# Editing a minibinder against a phage endolysin

The target is an endolysin from unclassified Caudoviricetes, possibly a single domain of it.

Target sequence: MFNRNPAFEAGVIDQALRHVGYRSQPNRQSAMQIKGYAGKPWNGTFVDRVLHDAFGDFAEVRFVSTVAALGFYAARNRLYRKARPGDVVFFNFASNPQEAFEQPHVGIVTEVRKDGSFRTVEGETAPGNPQGSQLADGVFERTRYRSDVLAFVRPEPRTVSKPEGVEPTAVKMSYFESNGETVKRAVEKVQIALNIARPALSFNRGKRDPLFKSGLGLYARETGHVANRGEITMPVLQTLEDETGLGVQP

Starting minibinder: YDEEEIKEGLDALEKIAEKLGDEELYYLYDLLSNRFDNGKFLSDSHIAFLKFVADIYNDGKKFFPDEDD

All structures and binding changes here are a computational model's predictions, not experimental observations.

## Round 1: I16V, E24R, I56T

These edits are predicted to impair binding. In the starting design, binder I16 and I56 both rest against target F101, and binder E24 lies against target S65. The variant cannot be placed reliably, so its contacts are unknown. Shrinking both isoleucines may leave F101 poorly covered, though the charge reversal could also matter.

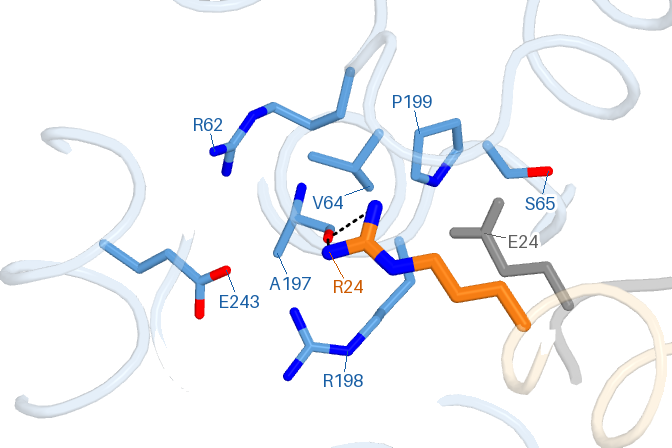
E24R near target R62, V64 and S65, with the old side chain gray, the new one orange and target residues blue. Throughout, dashed lines are the polar contacts of just the one model drawn; the text counts only contacts that most of the models share.

## Round 2: E24F, L28R, F64I

Predicted binding is weaker, and no dependable pose emerges. Binder F64, in the C-terminal tail, originally sits against target Y80, R81, L150 and A151, a patch isoleucine may fill less well. L28R also puts a charge where leucine grazed target A200. The starting design remains the incumbent.

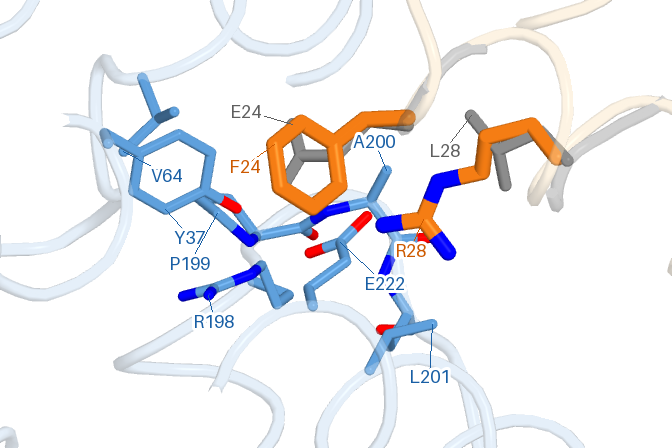
E24F and L28R, overlaid on the earlier pose, near target V64, A200 and L201.

## Round 3: E23L, L25R, A48P

The variant is predicted to bind worse. Its placement is uncertain, but each edit carries a chemical risk. Binder E23 can no longer form its salt bridge with target K40, arginine replaces a leucine nestled against target V67 and A68, and proline may distort the binder's third helix beside target A75.

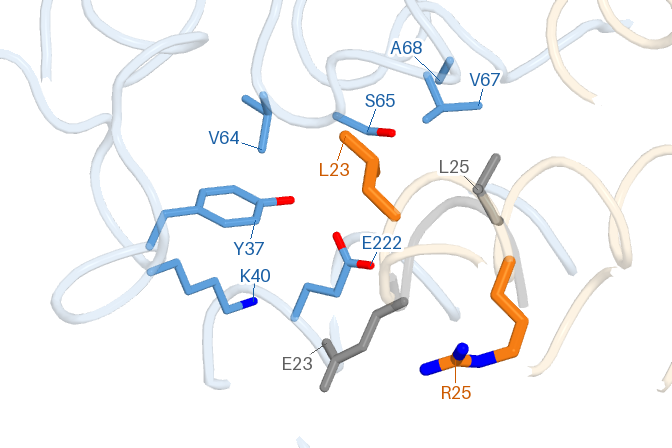
E23L and L25R, overlaid on the earlier pose, near target K40, V67 and A68.

## Round 4: E24Q, Y27W, F64I, D69W

Predicted affinity is lower than the incumbent's. Binder Y27 had leaned on target L218, and tryptophan may fit there differently. With E24 and F64 changed too, and no trustworthy structure, the cause stays open.

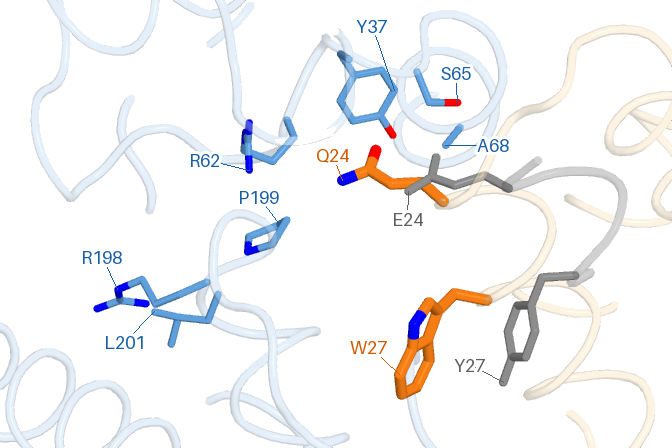
E24Q and Y27W near target S65, A68 and L201.

## Round 5: D59N, G60N, F63N

Predicted binding is about the same, and the edits are not kept. The binder adopts a different pose, in which position 63 loses its contact with target L79, N60 only brushes target F101, and position 59 still has no lasting partner. These loop side chains seem to contribute little.

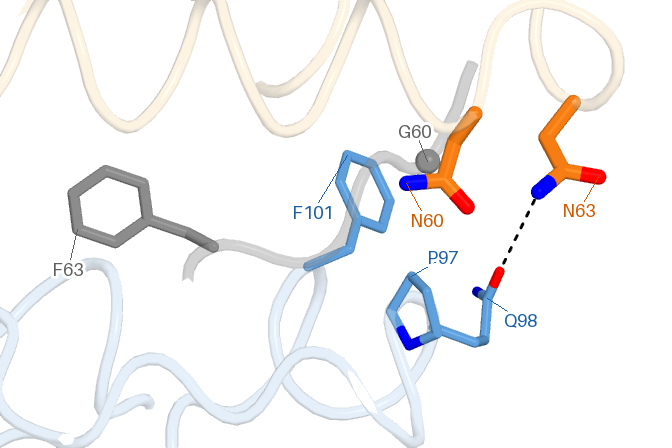
F63N and G60N with target P97, Q98 and F101.

## Round 6: I16L, V53M

This pair is predicted to improve binding greatly. Binder L16 keeps the contact with target F101, while M53 reaches target V67, which the shorter valine did not steadily touch. The pose shifts, bringing binder L20 against target V67 and binder F52 against target L79. Fuller hydrophobic packing is a plausible reason, although neither edit is tested alone. This becomes the incumbent.

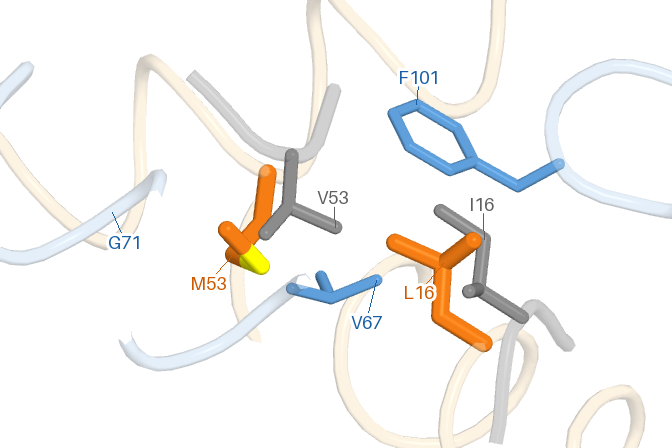
I16L and V53M with target V67, G71 and F101.

## Round 7: Y27L, R35F, I56Y, F64T

The design is predicted to bind far more weakly, and the model finds no convincing placement. Three interface side chains change together: binder Y27 against target L218, binder I56 against target F101, and binder F64 against a patch including target L79 and L150. Any of them could be responsible.

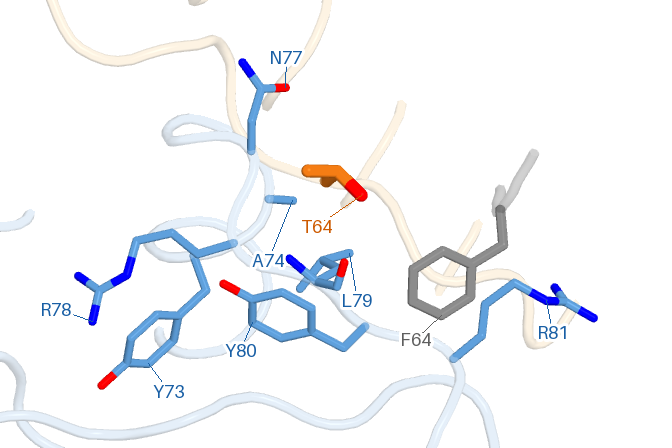
F64T, overlaid on the earlier pose, near target L79, Y80 and R81.

## Round 8: K19E, K61R

Together these are predicted to impair binding. Binder R61 gains contact with target N92 and P97 and a hydrogen bond to the backbone of target A94. However, binder E19 loses lysine's hydrogen bond to the target A100 backbone, and the shifted pose separates binder F52 from target L79. The new contacts apparently do not make up for the losses.

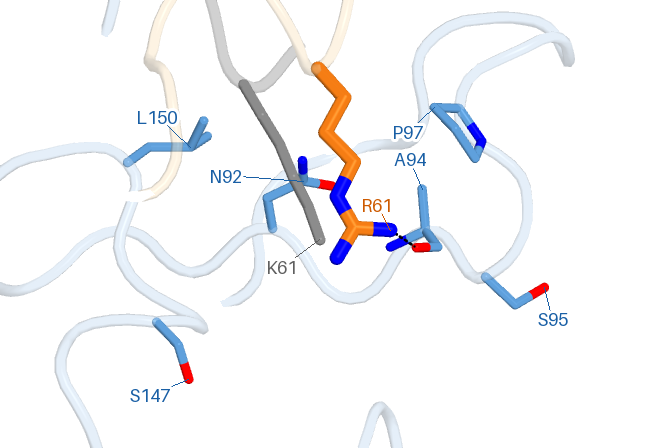
K61R with target N92, A94 and P97.

## Round 9: D30H, A48R, F63V, D66F

Predicted binding is stronger. Binder H30 settles against target P210 and L211, where aspartate had no steady partner. Binder R48 keeps the contact with target A75 and adds a hydrogen bond to its backbone, while binder F66 covers target L79. V63 makes no lasting contact.

As the pose shifts, binder Y27 gains target L201, L211 and a hydrogen bond to the S202 backbone, though binder K19 and L20 lose some contacts. Replacing aspartates with rings beside nonpolar surfaces probably helps. All four edits carry forward.

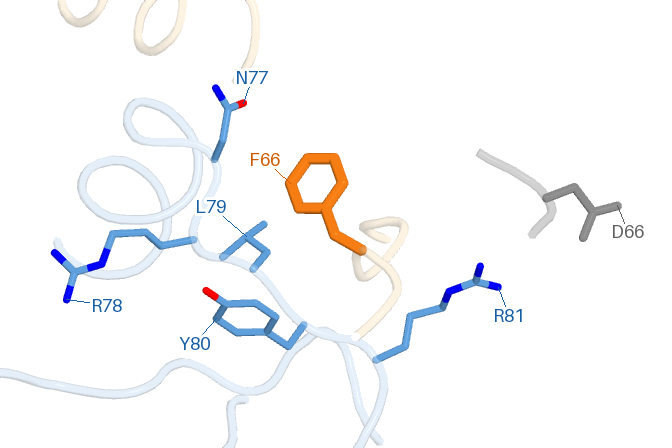
D66F with target L79, Y80 and R81.

## Round 10: D22T, F49Y, D69L

Predicted affinity is much lower. Binder T22 loses aspartate's hydrogen bond to target S65. Binder Y49 stays on target G71 and adds A74, but the pose moves and binder R48 leaves target A75. The extra hydroxyl may be awkward against this close-fitting target helix. Position 69 has no steady contact before or after.

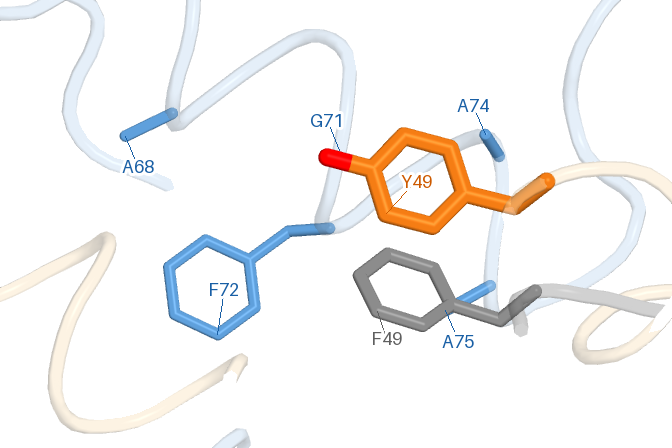
F49Y with target G71, A74 and A75.

## Round 11: K19S, E24Q, D68Y, D69Y

This set is predicted to bind much worse, with no reliable pose. Of the four binder residues, only E24 had a steady partner, target S65. That casts suspicion on E24Q, although removing two negative charges from the tail could also contribute.

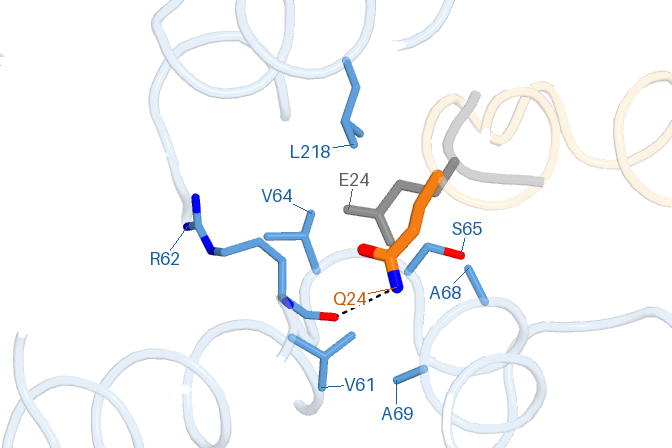
E24Q near target R62, V64 and S65.

## Round 12: N34S, S45D, E67V

The variant is predicted to bind more tightly. Binder S34 preserves the hydrogen bond to target N204, and binder D45 forms a salt bridge with target R76, which serine only grazed. Binder V67 lies against target R78 and Y80 and makes a backbone-to-backbone hydrogen bond with target L79. Next door, binder D68 now hydrogen-bonds to the backbone of target R81 and K82.

Valine favors extended chains, which may help the tail line up along this target loop, though the gain could also come from the salt bridge. This is the new incumbent.

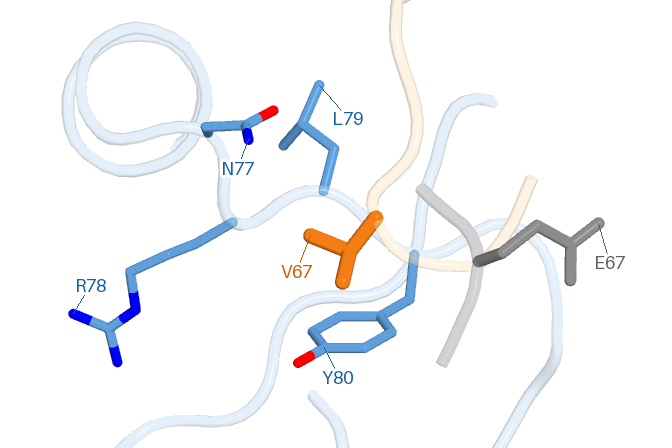
E67V with target R78, L79 and Y80.

## Round 13: D22A, E24N, F52V, G60K

Predicted binding is far weaker, and the complex cannot be modelled with confidence. Alanine cannot make binder D22's side-chain hydrogen bond to target S65, and valine is probably too small to cover target L70, G71 and A74 as binder F52 does.

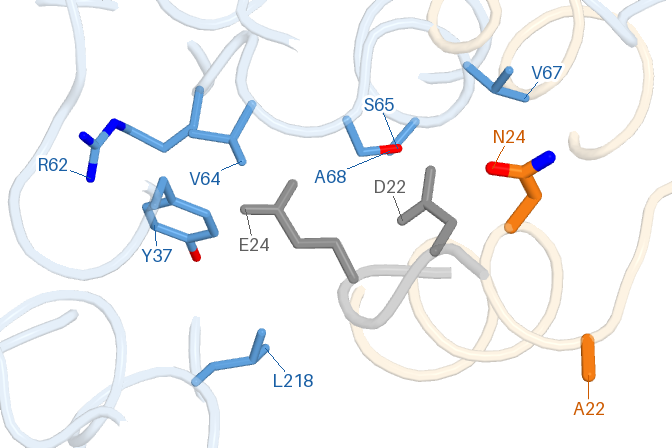
E24N and D22A, overlaid on the earlier pose, near target R62, S65 and A68.

## Round 14: E24V, F64D, D68K

These edits are predicted to impair binding severely. No credible pose results, but the tail chemistry looks unfavorable: aspartate replaces a ring resting on target L79 and L150, and lysine brings positive charge toward target R81 and K82. Binder E24 is lost as well.

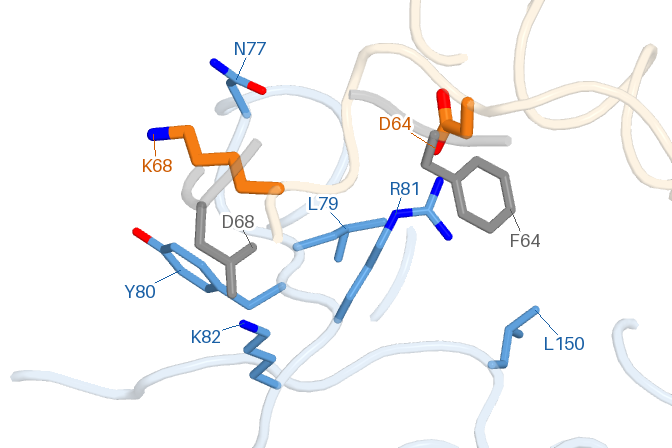
D68K and F64D near target L79, R81, K82 and L150.

## Round 15: H30Y, R48M, F64V

Predicted affinity is essentially unchanged, so the incumbent stays. Binder Y30 keeps target P210 and L211 and adds S214. Binder M48 still touches target A75 without the hydrogen bond, and binder V64 only skims target L79. Gains and losses may cancel, but neither R48 nor F64 appears indispensable here.

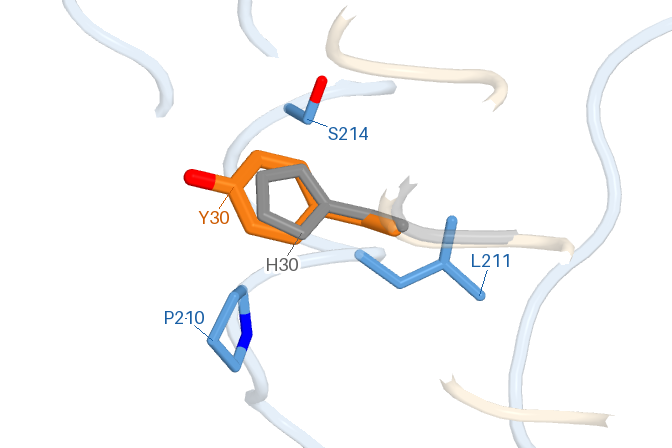
H30Y with target P210, L211 and S214.

## Round 16: K19H, F49L, F52Y, F66L

The design is predicted to bind worse. Binder H19 gives up lysine's contact with target E102. Binder L49 retains target G71, but binder Y52 keeps only target A74, and binder L66 no longer reaches target A151. Binder D68 gains a salt bridge with target R81 while losing a hydrogen bond to its backbone. Thinner hydrophobic packing is one likely cost.

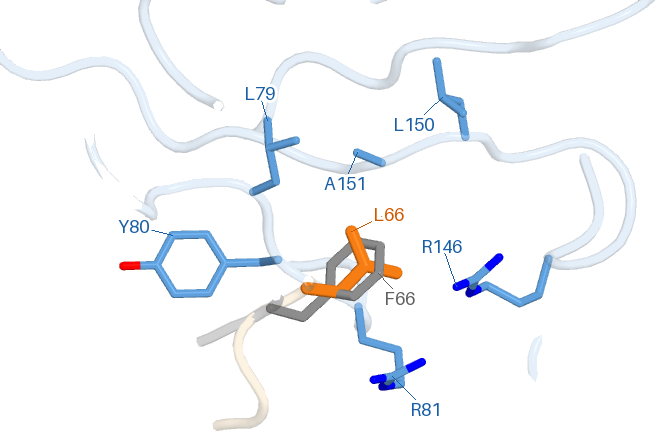
F66L with target L79, Y80, R81 and A151.

## Round 17: L25M, F52K, P65T

Predicted affinity is sharply lower. Binder K52 loses target L70 and G71, binder M25 loses target A68, and binder M53 comes away from target V67. Binder T65, like the proline, only grazes the target. Binder F64 moves onto target L70 and A74, apparently without compensating for a charged residue on this nonpolar face.

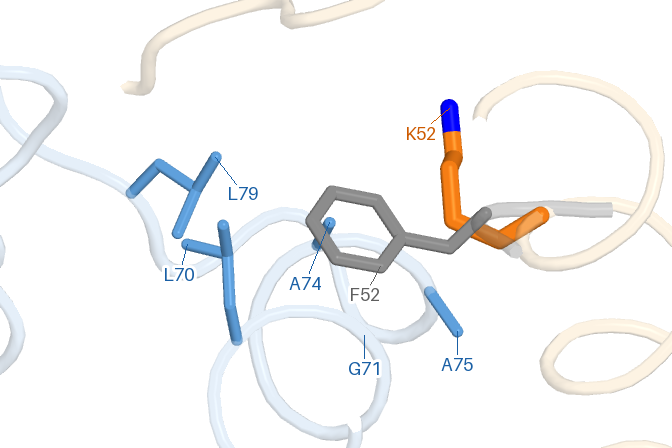
F52K with target L70, G71 and A74.

## Round 18: D22E, L25F, R48K, F64K

The variant is predicted to bind much more weakly, and its position on the target is unresolved. Lysine at binder position 64 seems ill suited to target L79 and L150. Larger side chains at binder positions 22 and 25 may also disturb the fit around target S65, V67 and A68.

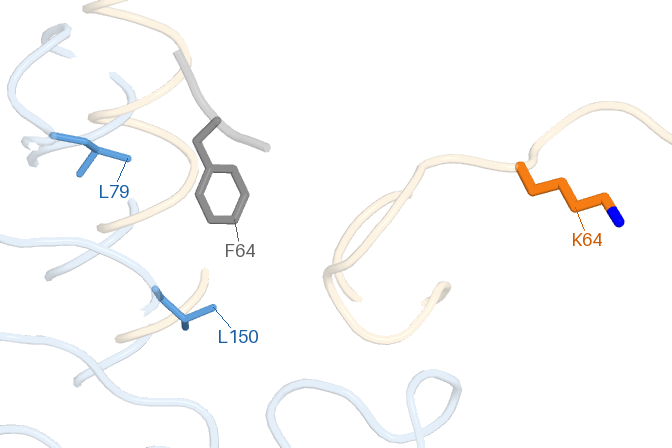
F64K, overlaid on the earlier pose, near target L79 and L150.

## What this target wants

The best design is the round 12 incumbent, which carries the edits from rounds 6, 9 and 12. It has a confidently modelled interface and is predicted to bind far more tightly than the start.

Final minibinder: YDEEEIKEGLDALEKLAEKLGDEELYYLYHLLSSRFDNGKFLSDDHIRFLKFMADIYNDGKKVFPFVDD

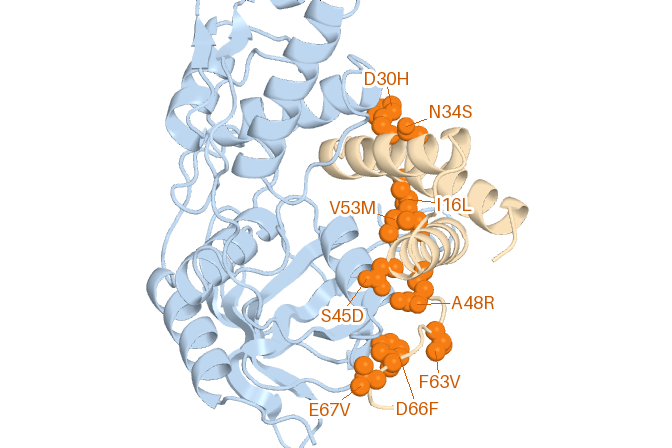
The final complex, with the target pale blue, the binder pale orange and side chains that differ from the start as orange spheres.

Because edits always came in groups, preferences at single positions are inferences.

The predictions favor hydrophobic cover for the target helix running from V67 to A75, supplied by binder L20, L25, F49, F52 and M53, with binder I56 on nearby target F101. On a second patch, around target L201, P210, L211 and L218, they favor binder Y27, L31 and a ring at position 30, either histidine or tyrosine.

In the tail, they favor nonpolar side chains at binder positions 64, 66 and 67, with backbone pairing to target L79. Acidic residues suit the target's arginines: binder E23 meets R221, D45 meets R76, and D68 and D69 lie by R81. Binder D22 and S34 supply hydrogen bonds to target S65 and N204.

The changes to avoid are charges at binder positions 25, 52 and 64, and replacements of D22, E24, L25 or F52. Every variant with such a change is predicted to bind worse, although E24's modest contact with target S65 does not explain why it should matter so much.